# Mutating a minibinder against an actinomycete ester cyclase

The target was an ester cyclase from Actinomycetes, possibly one domain of the full protein. Its binding site consisted mostly of β-strands, bordered by loops and a little helix.

Target sequence: MPDASITIEDSVEQGDTIWVRLRVQGTATGPFFGPPSGRRIDITLIDIARVVDGRIAEHWGVPDRFAILAQTGVLDHPNTSTE

Starting 67-residue binder: MKLKLTINFPLEEDTTLEEVKEQFRSAFPDLKEQLKERGVTDSKVKAYLAAFAFAAIFFLKDFFNNQ

The two are predicted to dock like this:
């Protein structure tokens, strides 16, 4: 049974730059944003790459970090997230 | 361009970054062919695969703190 999935939803190309919208789904198990909750996450990530001669010359990744915090329950009790 | 390409993989509490990299490598041939079927050229296929792999590894490493 898959525990995580990553989907390339769509993309836009402008010049040598490719913008990709991804969907990331999985079970929150890490300690970084609070105790492991077992909650499912379903977030968007935007990945941008400039390609030169088939190589990645520049890269930007923008995960929906607020959605991560909201879905894992960290924002329910902000003071408890500093434990 | 609308792609709708999904990779599913198991993640366990003890899953390592190297295991995630291997899972993506094993999925790349199929994903590459599906990108080509949708009209992505060879030179851009690597960019999509690299972006996909980086986003997944960056997200998992940052989010789960699995060094």
């Amino acid at each position: 049974m898959p525990d995580a999935s990553i989907t390339i939803e769509d993309s836009v190309e402008q010049g040598d730059t490719i913008w990709v919208r991804l969907r990331v789904q999985g079970t929150a198990t890490g300690p970084f944003f609070g105790p492991p909750s077992g909650r499912r996450i379903d977030i968007t990530l935007i990945d941008i790459a400039r390609v030169v001669d088939g190589r990645i010359a520049e890269h930007w990744g923008v995960p929906d970090r607020f959605a991560i915090l909201a879905q894992t329950g960290v924002l329910d009790h902000p003071n408890t997230s500093t434990e | 361009m609308k792609l709708k390409l999904t990779i599913n993989f198991p993640l366990e509490e003890d899953t390592t970054l190297e295991e995630v990299k291997e899972q993506f490598r094993s999925a790349f041939p199929d994903l590459k062919e599906q990108l080509k079927e949708r009209g992505v050229t060879d030179s851009k296929v690597k960019a999509y695969l690299a972006a996909f792999a980086f986003a997944a590894i960056f997200f998992l490493k940052d989010f789960f703190n699995n060094q």

The binder's strand paired with a target strand, while its second helix lay across the target's sheet. All complexes here were modeled, and all binding outcomes were predicted rather than measured. Each variant was built on and compared with the current lead, initially the starting binder. Mutated positions always belong to the binder.

## K4Y/F52D

K4 formed a salt bridge with target E9, and F52 rested on target I6 and I8. Predicted affinity was far lower, with no reliable docking. Burying a carboxylate against isoleucines is a likely cause, though the salt bridge was also removed.

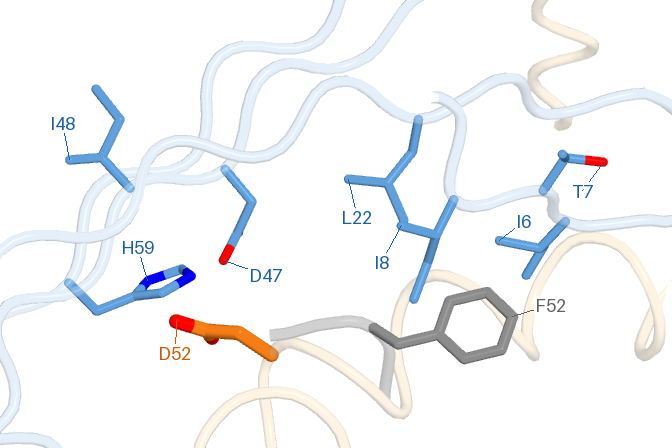
F52D overlaid on the earlier pose near target I6 and I8, with the old side chain gray, the new one orange and target residues blue. Throughout, dashed lines are the polar contacts of just the one model drawn; only those that persist from model to model count as bonds in the text.

## K4Y/Y48L/F63I/N65V

Besides K4's salt bridge, this changed Y48, which hydrogen-bonded to target S11 and E13 and covered I18 and V20. F63 touched target A28 and F33, and N65 touched P31. The variant was predicted to bind far more weakly and found no convincing pose. Leucine cannot make tyrosine's hydrogen bonds, one of several possible causes.

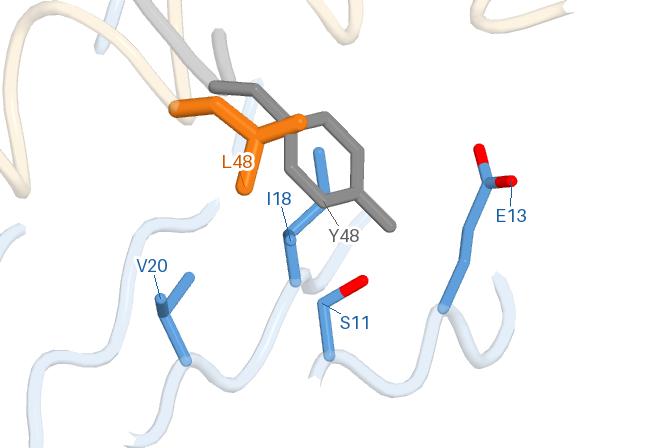
Y48L beside target S11, E13, I18 and V20.

## F59L

F59 sat against target V24 and I41. Leucine was predicted to boost binding, and this variant became the current lead. L59 kept the V24 contact, while binder N8 gained a hydrogen bond to target S5 and binder A47 met target I18. The smaller side chain may have let the helix settle better: in this model, binder D62 reached the target's T29–F33 loop.

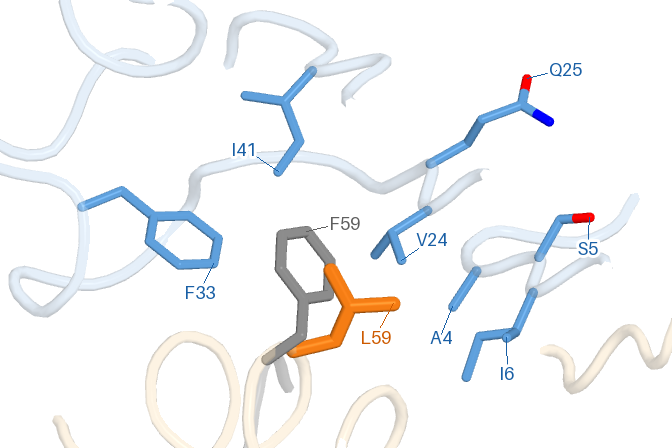
F59L near target V24 and I41, with the old binder overlaid on the new pose.

## T6I/F9I/A51L/D62T

T6 hydrogen-bonded to target T7, F9 lay on target A4 and I6, and A51 faced target V20, L22 and D47. D62 hydrogen-bonded to the target loop's backbone. Together the mutations were predicted to be harmless, and the lead stayed. L51 reached target I18 and A49, perhaps offsetting the hydrogen bonds lost at 6 and 62 and the packing lost at 9.

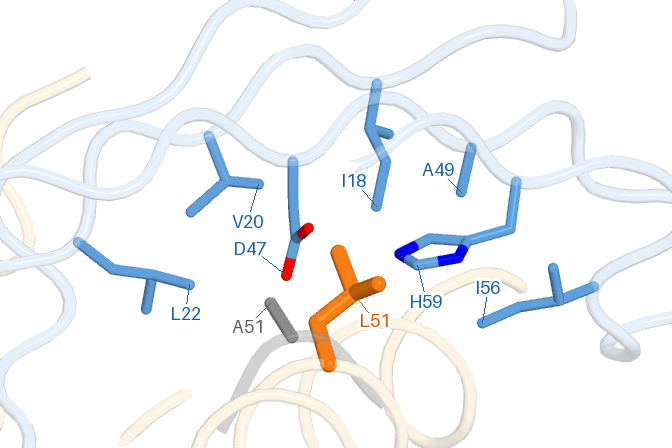
A51L among target I18, V20, L22, D47 and A49.

## F52R/D62Q

F52 contacted target I6, and D62 held the loop backbone. The result was a large predicted loss, without a trustworthy pose. Since both charges tried at 52 fared badly, this spot probably needs a nonpolar residue, although neither was tested alone.

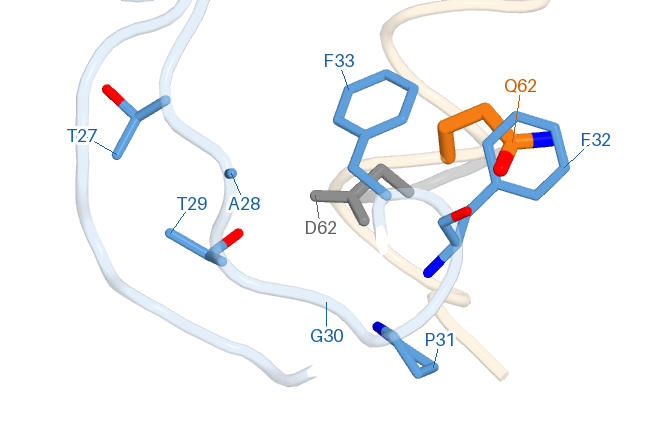
D62Q overlaid on the earlier pose beside target T29 to F33.

## L11E/A51V

L11 leaned on target A4, and A51 on target V20, L22 and D47. The pair was predicted to diminish binding. V51 kept alanine's partners, but E11 only grazed target P2 and D3. Trading a hydrophobic contact for a charge near an aspartate seems the likelier culprit.

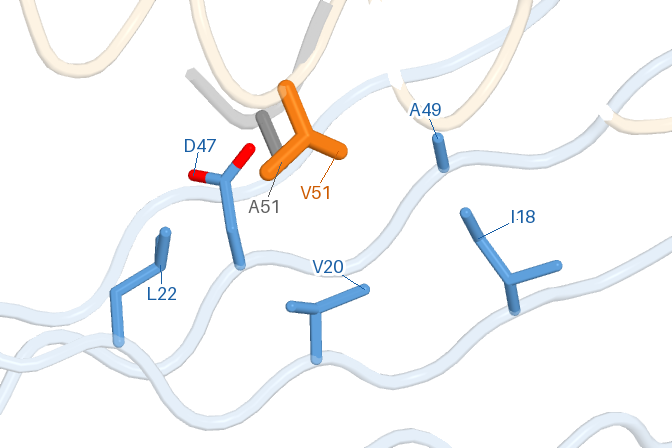
A51V facing target V20, L22 and D47.

## K2Y/A51K

K2 only brushed target E9 and D10, whereas A51 sat within the interface at target V20, L22 and D47. Predicted affinity fell sharply. Y2 stayed peripheral, and K51 formed a salt bridge with D47 but left V20 and L22. The ion pair probably could not repay the cost of putting a charge in a largely hydrophobic spot.

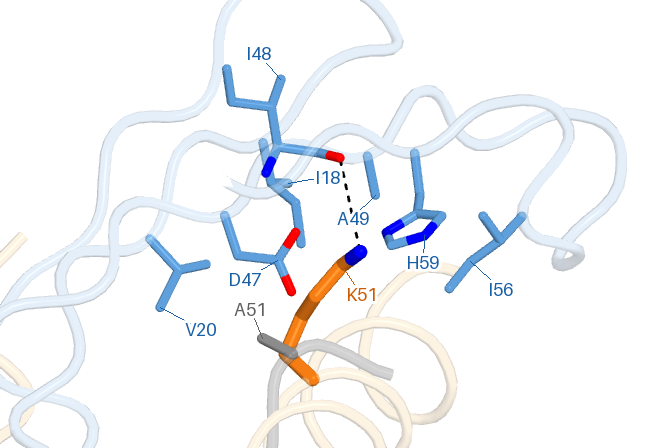
A51K near target V20, D47, I48 and A49.

## M1S/L5I/I7L/F58M

M1, L5 and I7 made backbone hydrogen bonds to target S11, I8 and I6. F58 nestled among target F32, F33, P63 and I68. This set was predicted to be harmful. Positions 5 and 7 kept their bonds, but S1 lost its own and M58 retained only P63. A fraying strand end and poorer packing could both have contributed.

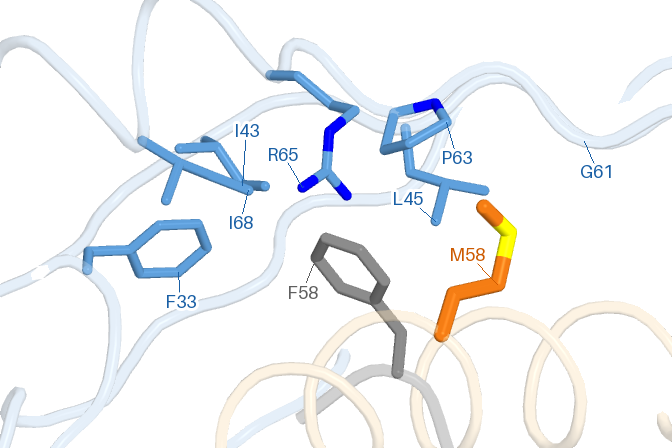
M58 replacing F58 near target F33, P63 and I68.

## K2R/A50L/F54N/F63D

A50 touched target I56, and F54 covered target L45, H59 and G61. K2 and F63 were at the fringe. The variant was predicted to bind more weakly. L50 added target H59, while N54 hydrogen-bonded to target D47 but let go of L45 and G61. Losing the ring's coverage may have outweighed those additions.

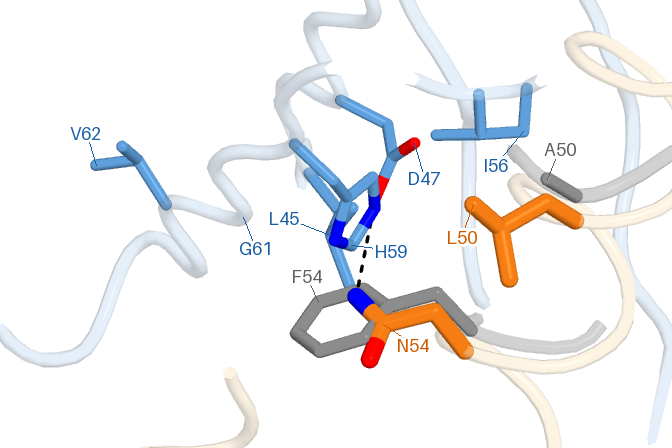
F54N and A50L near target L45, D47, I56 and H59.

## L5I/S26D/F54R/D62L

L5 paired with target I8, S26 had no lasting contact, F54 covered target L45, H59 and G61, and D62 held the loop. Predicted affinity was about the same, so nothing was carried forward. R54 formed a salt bridge with target D47, and L62 met target F33 and I68. These new interactions may have balanced the ones given up.

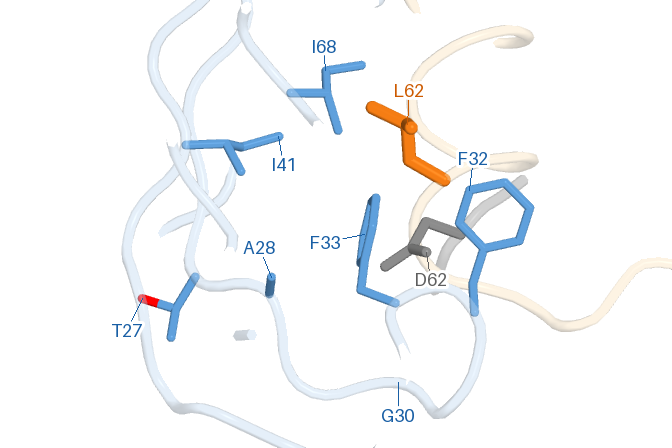
D62L near target F32, F33 and I68.

## K2R

K2 lay just within reach of target E9 and D10. Arginine left predicted binding essentially unchanged and was not kept. It did form a salt bridge with D10, but ion pairs at an interface's edge compete with water and often add little.

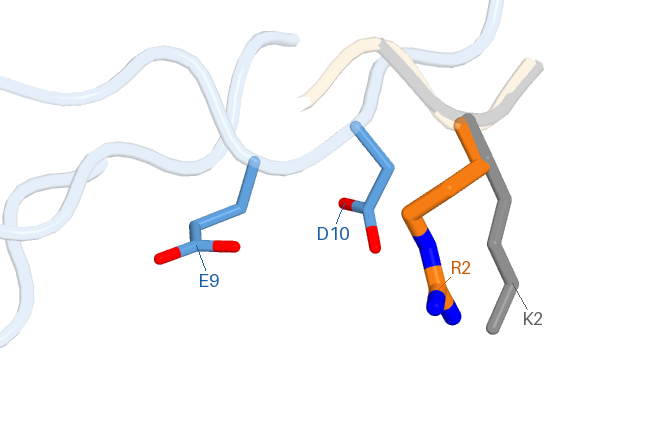
K2R beside target E9 and D10.

## L3V/N8D/A56D/L59A

L3 contacted target I8 and D10, N8 bonded to target S5, A56 skimmed target I6, and L59 touched target V24. The combination was predicted to diminish binding greatly, and its placement was uncertain. Shrinking two hydrophobic side chains while adding a charge near I6 plausibly undermined the packing.

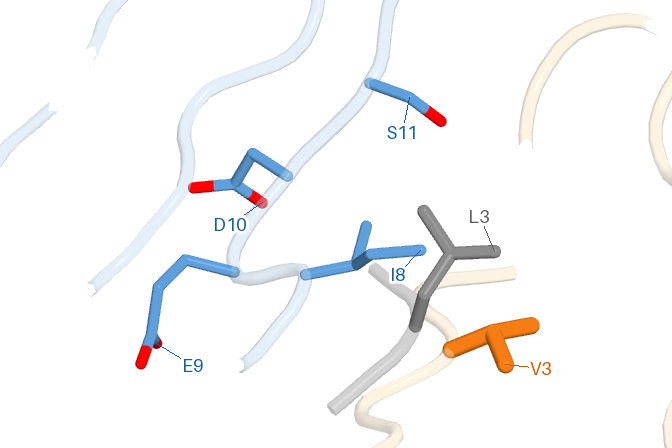
L3V along target I8, E9, D10 and S11.

## A50S/A51I/F54Y/A55E

A50 met target I56, A51 target V20, L22 and D47, F54 target L45, H59 and G61, and A55 target I6. Predicted affinity was lower. S50 and E55 found hydrogen bonds, but E55 also landed beside the like charge of target D47, a probable penalty. Meanwhile, I51 lost L22 and Y54 lost L45.

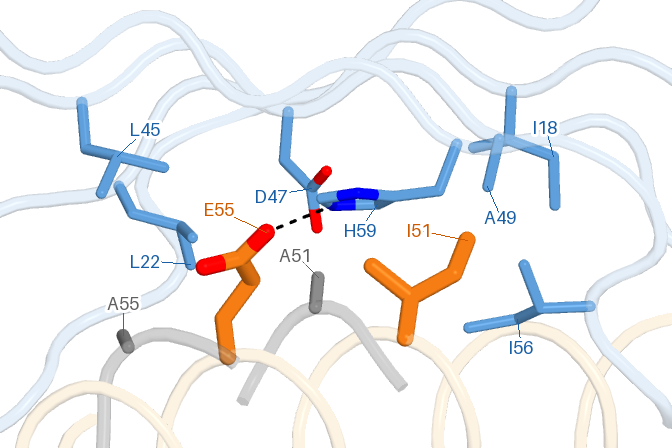
A55E and A51I near target I18, L22, D47 and H59.

## I7V/K44I/A47L/K61R

I7 paired with target I6, and K44 formed a salt bridge with target E13. A47 and K61 touched target I18 and F32, respectively. A large loss was predicted. I44 could not keep the salt bridge, R61 approached the positive target R65, and binder Y48 slipped off target V20. These changes likely outweighed L47's new contact with target V51.

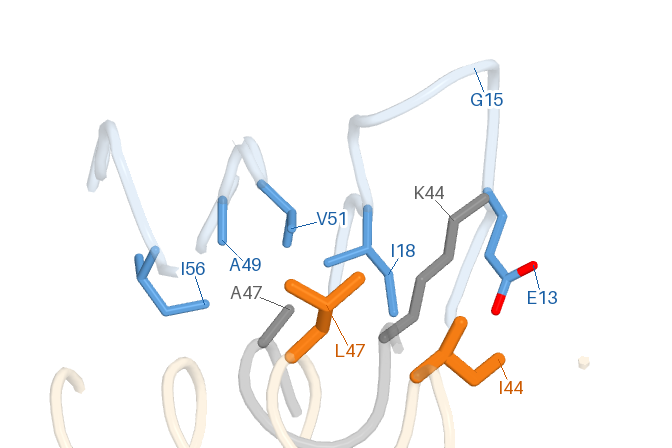
A47L and K44I near target E13, I18 and V51.

## T6H/I7W/F9N/Y48Q

T6, I7 and F9 ran along target T7, I6 and A4, while Y48 spanned target S11, E13, I18 and V20. This variant was predicted to bind much more weakly, with no dependable pose. Both the strand and the tyrosine's contacts were altered, so the blame could not be divided.

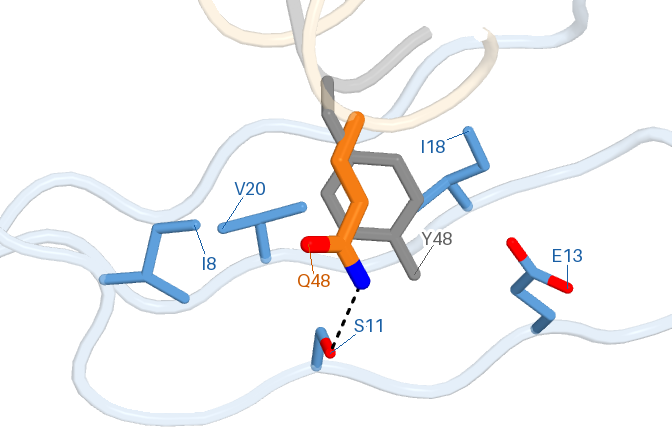
Y48Q beside target S11, E13, I18 and V20.

## L3E/F58L

L3 rested on target I8 and D10, and F58 on target F32, F33, P63 and I68. The mutations were predicted to be harmful. E3 made no lasting contact, and binder M1 and K4 lost their backbone pairing, perhaps because target E9 and D10 repelled the glutamate. L58 touched only target F32 and L45.

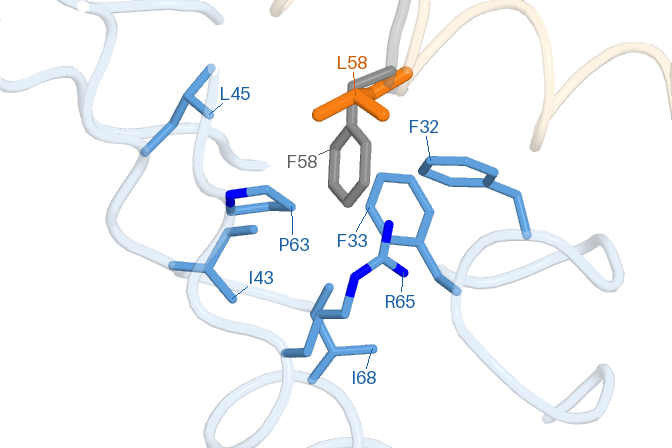
F58L near target F32, F33, L45 and P63.

## F54H

F54 covered target L45, H59 and G61. With histidine, predicted affinity was lower. H54 hydrogen-bonded to target D47 but lost L45. This single mutation suggested that hydrophobic coverage was worth more here than a hydrogen bond, although arginine's salt bridge had been tolerated alongside other mutations.

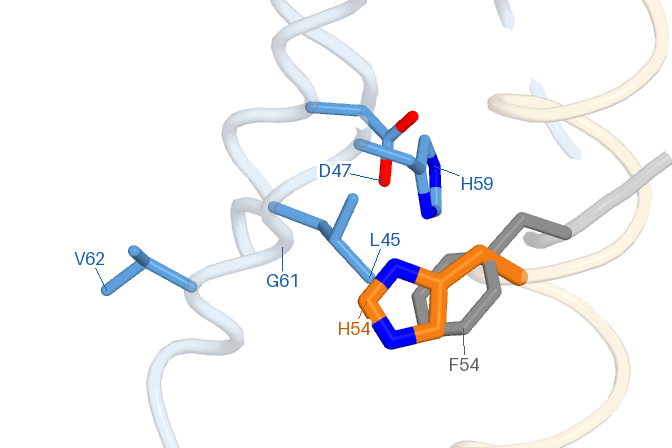
F54H among target L45, D47, H59 and G61.

## K44R/D62L

K44 contacted target E13 and I18, and D62 bonded to the loop backbone. The pair was predicted to bind more tightly and became the current lead. R44 kept the E13 salt bridge and added a hydrogen bond to the backbone of target G15, while L62 settled against target F32 and I68. Either could have helped, since neither was tested alone and D62L had earlier appeared in a neutral set.

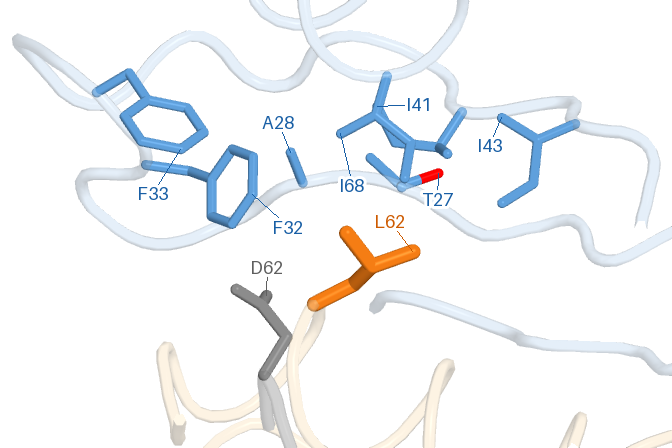
D62L near target F32, I41 and I68.

## K2R/L5I/K46L/F63H

K2 and F63 hardly reached the target, L5 paired with target I8, and K46 bonded to the backbone of target G54. This set was predicted to be helpful and took over as the current lead. L46 lay against target R55 and I56, and H63 hydrogen-bonded to the backbone of target M1. R2 and I5 behaved like their predecessors, making 46 and 63 the likelier contributors.

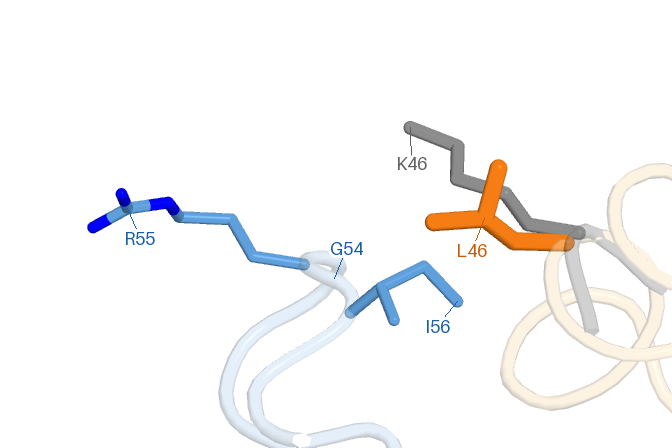
K46L beside target G54, R55 and I56.

## The resulting binder

The best design combined F59L, K44R/D62L and K2R/L5I/K46L/F63H. It was predicted to bind far more tightly than the start, with a confidently modeled interface.

Final sequence: MRLKITINFPLEEDTTLEEVKEQFRSAFPDLKEQLKERGVTDSRVLAYLAAFAFAAIFLLKLHFNNQ

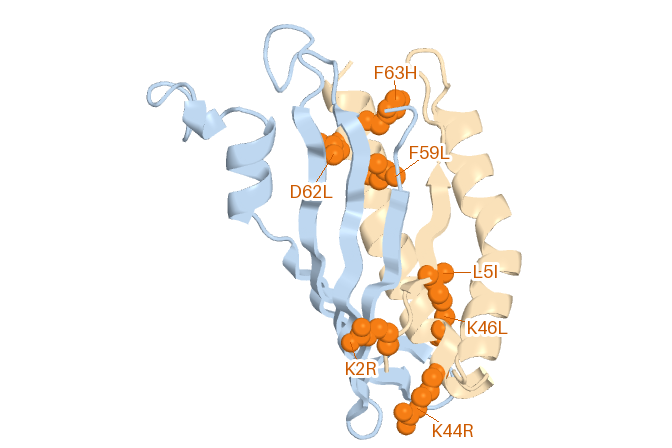
The final complex, with the target pale blue, the binder pale orange and side chains differing from the start as orange spheres.

## What this target wants

The predictions favored a binder strand paired along target A4 to S11, supported by hydrophobic L3, F9 and L11 and by K4's salt bridge to target E9. On the helix, they favored a nonpolar face: binder F52 on target I6, F54 and F58 around target L45, L59 on target V24, L62 on target F32, and L46 on target I56. Binder position 51 suited alanine, with leucine tolerated in one combination. At the target's E13 end, the preferred residues combined packing with polar bonds, as binder R44 and Y48 did.

The models argued against charges at binder positions 51, 52 and 55, acids at 3 and 11, and replacing the aromatics at 48 and 58, though this evidence came from combined mutations. They also cautioned against counting on new polar bonds: a peripheral salt bridge made no predicted difference, and a hydrogen bond gained at the expense of packing came with a predicted loss.